# Mutating a nanobody against a Halomicrobium DUF2249 protein

The target was a DUF2249 domain-containing protein from Halomicrobium.

Target sequence: MAATRLDLRDVPPSERHPMIHTAFETLDSGEALEIVNDHEPRPLFYEFQAEVDAFDAESYVCERREEGKYVATLPKQ

Starting nanobody, numbered sequentially rather than by an antibody scheme: QVQLVESGGGLVQAGGSLRLSCVVSGSSISSNILGWYRQAPGKQRELVAAIFSGGSALYVDSVKGRFTISKDNAKKTVYLQMNSLKPEDTADYFCNLWLDYTGGDQVWGQGTQVTVSS

Predicted starting complex, target first:
Amino acid sequence: MAATRLDLRDVPPSERHPMIHTAFETLDSGEALEIVNDHEPRPLFYEFQAEVDAFDAESYVCERREEGKYVATLPKQ
Amino acid sequence: QVQLVESGGGLVQAGGSLRLSCVVSGSSISSNILGWYRQAPGKQRELVAAIFSGGSALYVDSVKGRFTISKDNAKKTVYLQMNSLKPEDTADYFCNLWLDYTGGDQVWGQGTQVTVSS
């Protein structure tokens, strides 16, 4: 289960990067960050995979719940 | 308004080198993902290399070991050093910036042509 949930759909794009990274950094090992977004966050996934050692990329999931709503789960290991 | 301007393309013999530059105006690049893409005639635009906010790079297999992406945050410039060029590297090369880190908006340059003769 996600320990923290961020709905980014009303957040300006320029604020999303620091917001996401801060939320993930404050998680304990074994917790997950859940992101609600208006797009599939592919650039986010690739950057996390490349630069965030604690990110469990193999357990990452992203689901389209409806038009304009994507829910991504970023597990911390 | 964010704009990207590529330069450094040209005609080079196989085995040669070129360095592409992409100057970004209207935004910093320190917290953005930038990339180089290329498009050969009759083909789809494909990723060549990407550089992430912390400086880590990703390359497609066909250019690994030959191409190096880098950036200078102070100059708002991203580079592609292309060594050991091959005729199959011939393409129009485009700089790209993700304005929306979560996948919404991208900005593209107009491209710079690279032609590698055999």
């Amino acid at each position: 289960m996600a320990a923290t949930r961020l709905d980014l759909r009303d957040v300006p794009p320029s604020e999303r990067h620091p917001m996401i990274h801060t939320a993930f950094e404050t998680l304990d090992s074994g917790e997950a960050l859940e992101i609600v977004n208006d797009h599939e966050p592919r650039p986010l996934f690739y950057e996390f995979q490349a630069e965030v050692d604690a990110f469990d990329a193999e357990s990452y999931v992203c689901e389209r719940r409806e038009e304009g709503k994507y829910v991504a789960t970023l597990p911390k290991q | 308004q964010v704009q990207l301007v590529e330069s450094g393309g040209g005609l080079v013999q196989a085995g040669g080198s070129l360095r592409l530059s992409c100057v970004v105006s209207g935004s910093s690049i320190s917290s953005n993902i930038l990339g180089w893409y290329r498009q050969a005639p009759g083909k789809q635009r494909e990723l060549v290399a990407a550089i992430f906010s912390g400086g880590s790079a990703l390359y497609v297999d066909s250019v690994k070991g030959r191409f190096t992406i880098s950036k200078d945050n102070a100059k708002k410039t991203v580079y592609l050093q292309m060594n050991s060029l091959k005729p199959e590297d011939t393409a129009d090369y485009f700089c790209n910036l993700w304005l929306d880190y979560t996948g919404g908006d991208q900005v593209w340059g107009q491209g710079t042509q690279v032609t590698v003769s055999s």

All structures and binding outcomes here were computed predictions, and none came from an assay.

## CDR1 and the tip of CDR3

The first candidate was S31L/Y101K. Binder S31, in CDR1, only grazed target H17. Binder Y101, in CDR3, lay against target H17, I20, H21, L44 and E47, with hydrogen bonds to H21 and E47 and a main-chain bond to L44. For this variant, predicted binding deteriorated, so the starting design remained the parent, the best design so far and the base for further mutations.

L31 rested on target H17. K101 formed a salt bridge with target E47 and hydrogen bonds to H17 and H21, but no longer reached I20. Polar bonds may have been a poor substitute for a ring in this partly hydrophobic pocket.

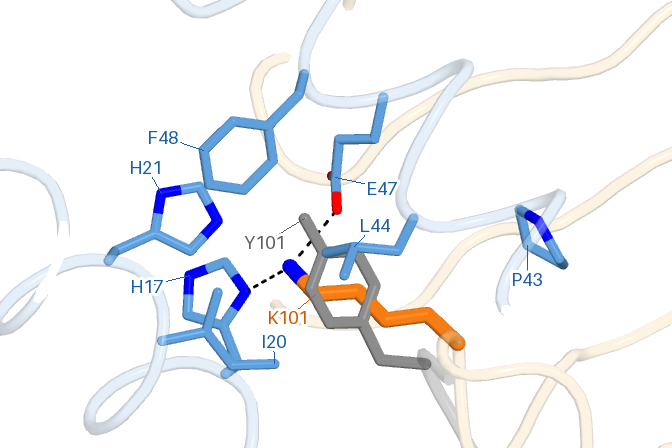
Y101K, with the old side chain in gray, the new one in orange and target residues including H17, I20, H21 and E47 in blue. Throughout, dashed lines are the polar contacts of just the one model drawn; a bond that most other predictions lack is treated as absent in the text.

S31N/L99F changed binder residues that brushed target H17 and P13, respectively. With these mutations in place, the modelled binder plausibly bound about as well as the parent, which was kept. N31 now leaned on target H17 and F99 on target P13, so closer contact at these spots apparently added little.

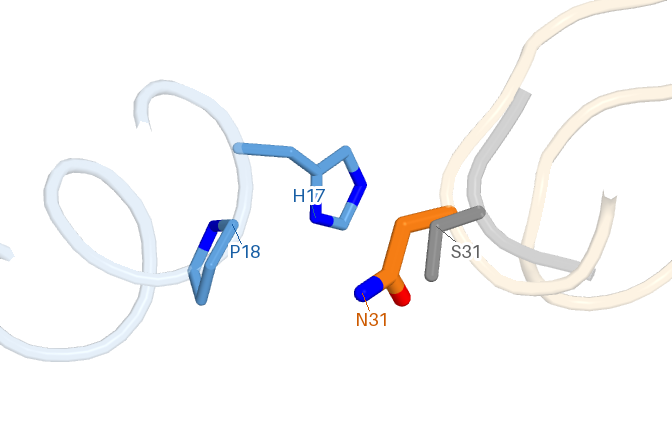
S31N beside target H17 and P18.

I33K/Y101S replaced the CDR1 isoleucine that touched target P43 and E47, along with the tyrosine in the pocket. According to the structural model, the pair greatly decreased binding. The binder could not be placed reliably, leaving no new contacts to read. Serine probably left the pocket largely empty, though a lysine beside nonpolar target P43 could also have been costly.

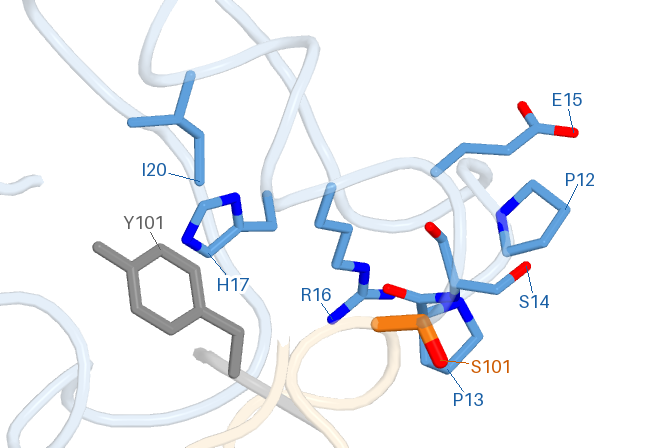
Y101S, with the variant laid onto the parent's pose, near target P13, R16, H17 and I20.

## The CDR2 turn and CDR3 positions 102 to 104

G54S/T102V altered both CDR2 and CDR3. The backbone of binder G54 had hydrogen-bonded to target E51, and binder T102 to target R16 and N37. After these mutations, the binder was predicted to hold the target more loosely than the parent did.

S54 bonded to target E51. V102 sat against target L8, R16 and N37 and kept its backbone bond to N37, but the side-chain bonds were gone. Elsewhere, binder L47 and L58 met target Y46, while binder I33 and F52 lost touch with target E47 and E51, respectively. Valine has threonine's shape without its hydroxyl, making that group a plausible cause, although S54 or the shifted contacts could have contributed.

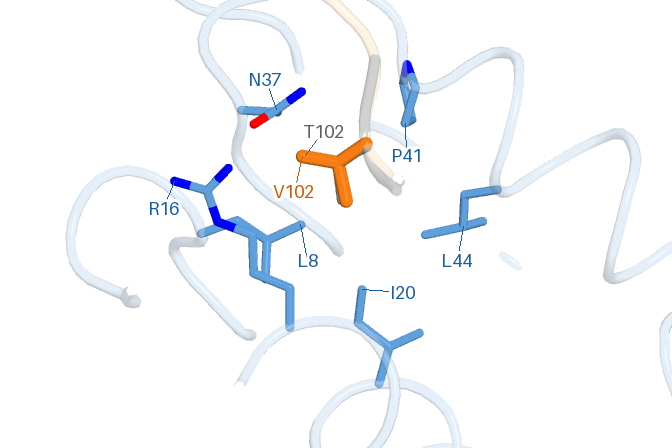
T102V among target L8, R16, I20 and N37.

G103D/G104A put side chains on adjacent CDR3 glycines, both of which skimmed target H39, with G103 also near target P43. Our model suggested that this severely hindered recognition, and it gave no dependable arrangement of the complex. Such faint original contacts did not explain the loss. The loop may have needed glycine's small size or its freedom to adopt unusual backbone angles.

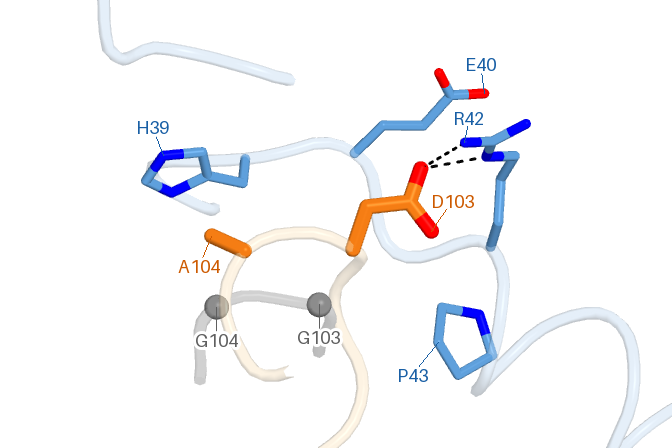
G103D/G104A near target H39, E40, R42 and P43.

S53R/G55A lay within the CDR2 turn, where binder S53 hydrogen-bonded to target H17 and E47, and the G55 backbone to target E51. For this variant, computed binding weakened.

R53 merely rested on target H17, and A55 made no lasting contact. The backbones of binder G54 and S56 also let go of target E51, although binder L47 and L58 gained contact with target Y46 and A50. The turn seemed to work as a unit that cradled the target's glutamate, so disturbing part of it could undo neighbouring bonds.

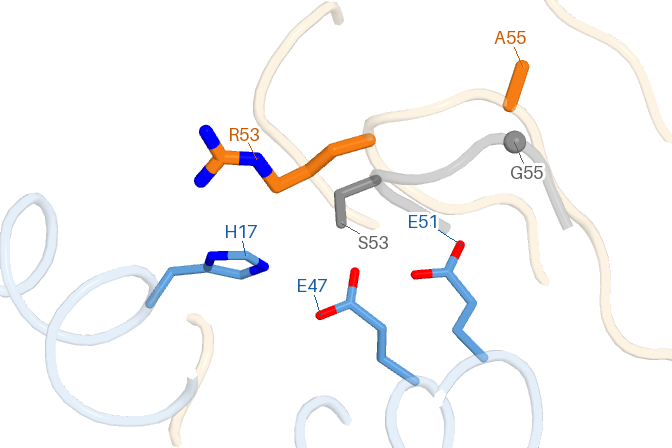
S53R/G55A with target H17, E47 and E51.

G54H/T102G enlarged the glycine whose backbone bonded to target E51 and removed the threonine side chain that bonded to target R16 and N37. With this pair in place, the binder was expected to bind far worse than the parent. No trustworthy complex emerged. Losing both the hydroxyl and the bulk of T102 could have loosened CDR3, but the histidine's share was unknown.

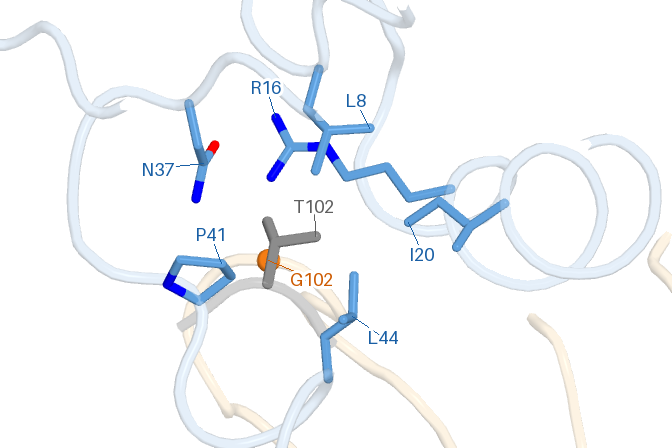
T102G with target L8, R16, N37 and L44.

## The pocket around binder position 101

L58N/Y101F changed a CDR2 leucine with no stable target contact and removed the tyrosine hydroxyl that bonded to target H21 and E47. According to the structural model, the mutations increased binding, and this candidate became the parent.

F101 gave up those hydrogen bonds and the contact with target H21. It retained target H17, I20, L44 and E47, including the main-chain bond to L44, and added P43 and F48. Binder D100 also settled against target R16, while N58 stayed out of steady contact. The pocket's nonpolar lining probably suited a plain ring, which avoids the cost of stripping water from a hydroxyl. An indirect effect of N58 could not be excluded.

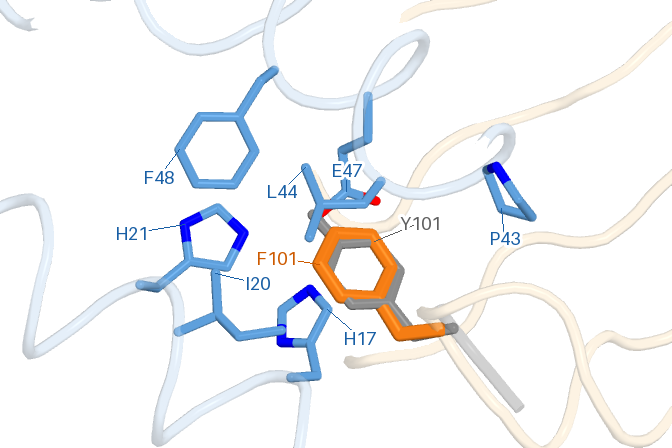
Y101F among target H17, I20, H21, P43, L44, E47 and F48.

F101E/T102R put charges in place of that ring and of the threonine bonded to target R16 and N37. Afterwards, the binder's predicted hold was far looser than the new parent's, and its position was uncertain. Repulsion was a reasonable explanation, since in the parent's geometry E101 would sit near target E47 and R102 near target R16. The ring's packing would also be lost.

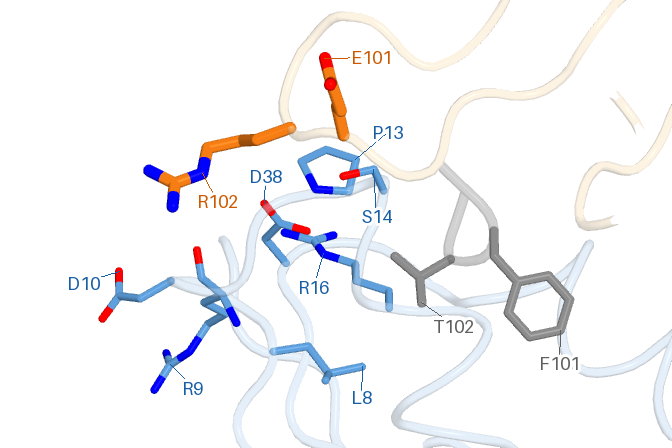
F101E/T102R, with the variant laid onto the parent's pose, near target L8, P13, R16 and D38.

## CDR2 along the target's Y46 to E51 helix

G54D/S56R changed binder residues whose backbones both bonded to target E51, which S56 also engaged through its side chain. Our model suggested that the pair strongly hindered recognition, with no well-defined binding mode. Aspartate may have been repelled by target E51, and arginine may have fitted the turn less well than serine.

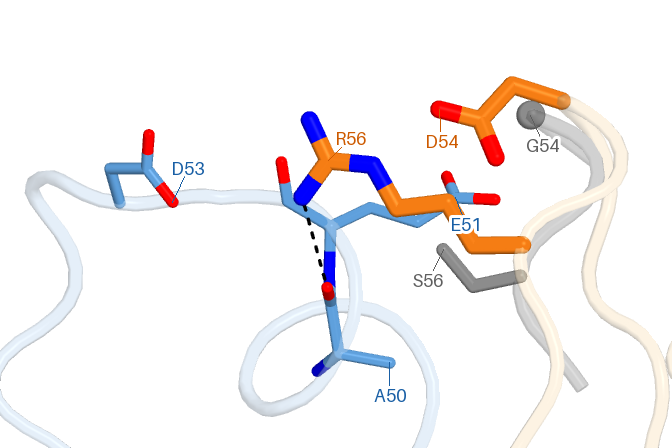
G54D/S56R near target A50, E51 and D53.

S31Q/G54R lengthened the CDR1 serine, which in this parent rested on target H17, and replaced the glycine bonded to target E51. For this variant, predicted binding improved, and both mutations were carried forward.

Q31 spanned target H17 and P18. R54 preserved the backbone bond to target E51 and also lay against that residue, and binder S53 gained a hydrogen bond to it. A positive side chain plausibly suited this acidic stretch, although no salt bridge appeared. Either mutation, or both, could have supplied the gain.

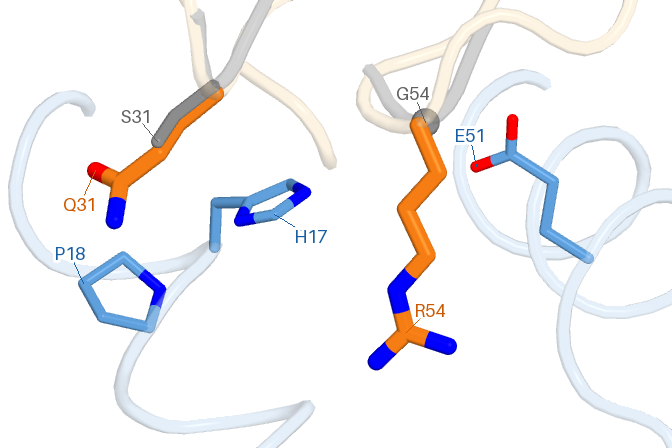
S31Q/G54R with target H17, P18 and E51.

F52I/R54N exchanged the CDR2 ring lying across target Y46, E47, A50 and E51, together with the new arginine beside E51. With these in place, the modelled binder plausibly bound much worse, and it found no reliable position. Branched isoleucine probably could not cover the helix as a flat ring did, while asparagine removed a potentially helpful charge.

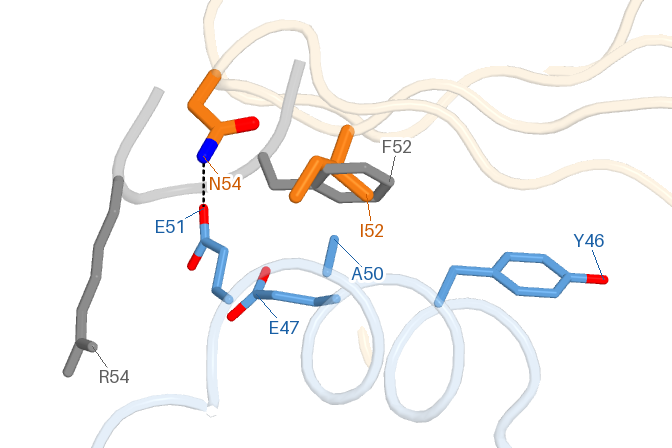
F52I/R54N against target Y46, E47, A50 and E51.

F52G/F101L replaced both the ring on that helix and the ring in the pocket bounded by target I20, L44 and F48. According to the structural model, binding decreased sharply, and the complex was too uncertain to inspect. Leucine kept position 101 hydrophobic, but whether it could stand in for phenylalanine remained open, because losing the F52 side chain might have been enough to cause the drop.

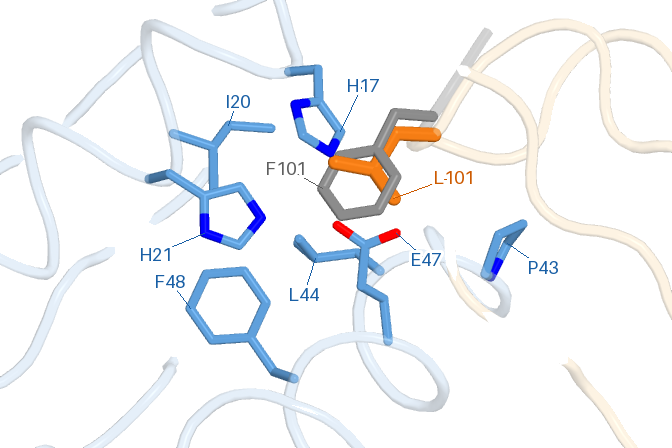
F101L among target H17, I20, L44, E47 and F48.

S56R/D100E changed the serine bonded to target E51 and a CDR3 aspartate. That aspartate touched target P13 and formed a salt bridge with R16, while lying close to the like charge of target D38. After these mutations, the binder was predicted to hold on far more loosely than the parent.

R56 formed a salt bridge with target D53 and bonded to the A50 backbone, but lacked serine's side-chain bond to E51. E100 left target R16 for H39, P43 and L44. Binder R54 gained a salt bridge with target E25, whereas binder F101 lost target F48 and T102 lost its side-chain bond to target N37. The new charge pairs apparently could not make up for an unsettled CDR3.

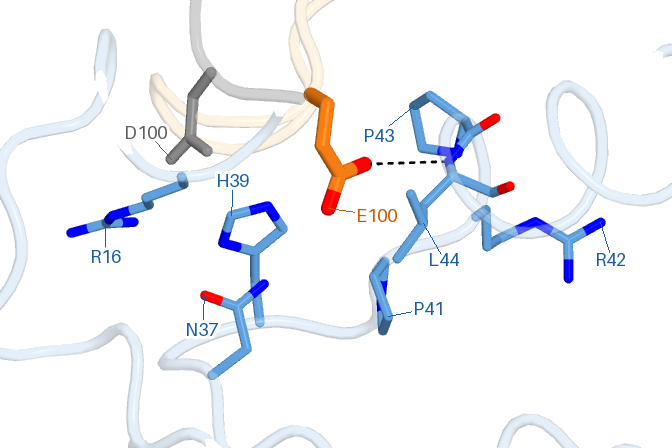
D100E with target R16, N37, H39, P43 and L44.

## The loops facing target H17 and P43

Q31S/F101Y restored starting residues in place of the glutamine on target H17 and P18 and the phenylalanine that reached target P43 and F48. Our model suggested that this hindered recognition.

S31 touched only target H17. Y101 regained its hydrogen bonds to target H21 and E47 but lost P43 and F48. Binder S53 also lost a bond to target E51, and binder D100 no longer lay against target R16. This agreed with the earlier inference that the pocket favored nonpolar packing over the hydroxyl's bonds, though again position 101 had not changed alone.

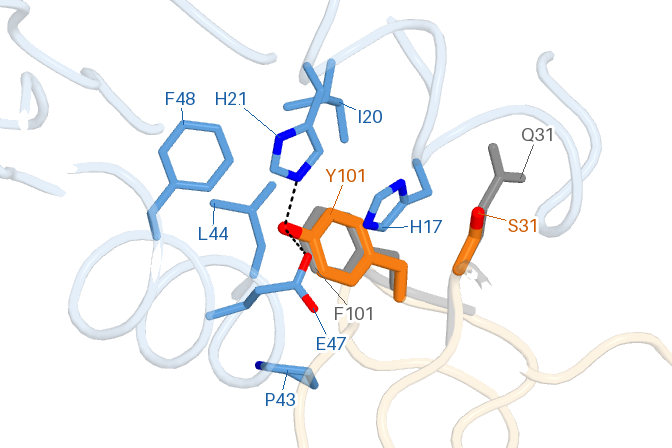
Q31S/F101Y with target H17, H21, P43, E47 and F48.

I33V/D105E shortened the CDR1 side chain resting on target P43 and lengthened a CDR3 acid that had no persistent target contact. For this variant, computed binding improved, making it the new parent.

V33 still touched target P43, E105 still had no steady partner, and binder S53 lost its hydrogen bond to target H17. The contacts did not account for the gain.

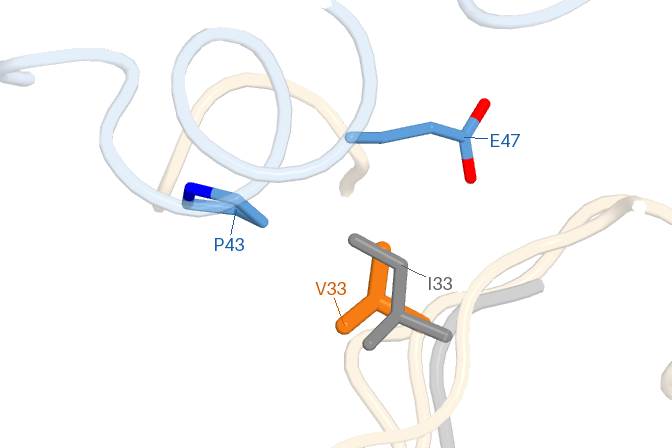
I33V beside target P43 and E47.

F52G/G103Y removed the ring covering target Y46, E47, A50 and E51, and added one at a glycine that lightly brushed target H39, E40, P41 and P43. With this pair in place, the binder was expected to bind far worse, and no credible placement was found. As in the other F52 replacements, lost helix coverage was a likely factor, and tyrosine may also have crowded CDR3.

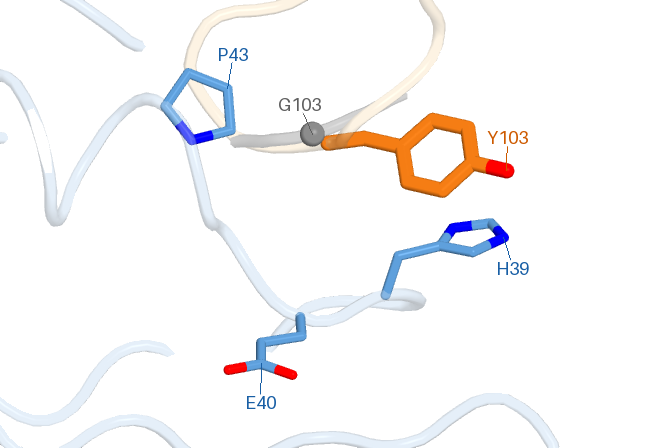
G103Y near target H39, E40 and P43.

F101S/T102D replaced the pocket-filling ring and the threonine that lay against and bonded to target R16 and N37. According to the structural model, binding decreased greatly, and the binder's position was unresolved. Aspartate could in principle pair with target R16, but any such benefit was probably outweighed by a vacated pocket and the loss of threonine's fit.

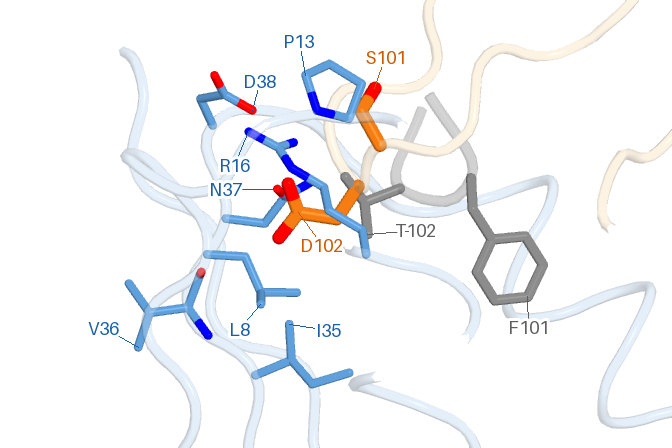
F101S/T102D, with the variant laid onto the parent's pose, near target L8, R16, N37 and D38.

## The whole interface

The best design overall was S31Q/I33V/G54R/L58N/Y101F/D105E. It was predicted to bind far better than the starting nanobody, and its interface was modelled with confidence.

Final sequence: QVQLVESGGGLVQAGGSLRLSCVVSGSSISQNVLGWYRQAPGKQRELVAAIFSRGSANYVDSVKGRFTISKDNAKKTVYLQMNSLKPEDTADYFCNLWLDFTGGEQVWGQGTQVTVSS

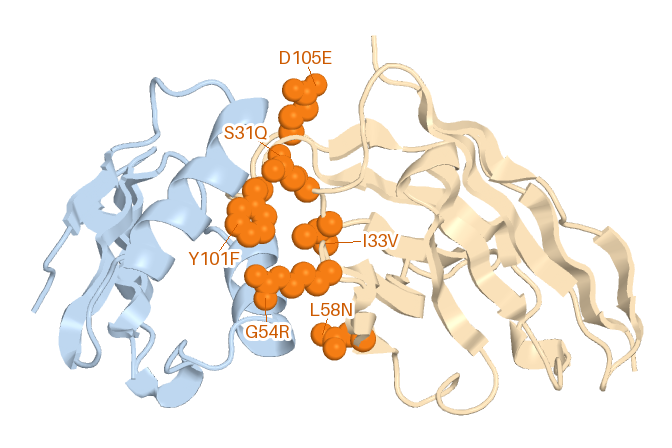
The final complex, with the target in pale blue, the binder in pale orange and the side chains that differ from the start as orange spheres.

The predictions favored a binder with aromatic residues at positions 52 and 101. F52 covered the target helix from Y46 to E51, and F101 filled the pocket lined by target H17, I20, P43, L44, E47 and F48, where candidates with phenylalanine outperformed those with tyrosine. Beside the pocket, the preferred designs kept short polar side chains, with D100 pairing with target R16 and T102 bonding to target R16 and N37. Binder W98, never mutated, rested on target P43.

In CDR2, the predictions favored an intact turn from S53 to S56, with backbone groups and serine hydroxyls holding target E47 and E51, and with room for arginine at 54. In CDR1, they were compatible with glutamine at 31 against target H17 and a small hydrophobic residue at 33 against target P43.

Because mutations came in pairs, each single-position preference remained an inference. With that caution, the predictions argued against removing either ring, placing charges at 101 or 102, adding an acid beside target E51, replacing S53 or S56 with arginine, lengthening D100, or enlarging G55, G103 and G104. New salt bridges did not rescue predicted binding when the existing packing and hydrogen bonds were disturbed.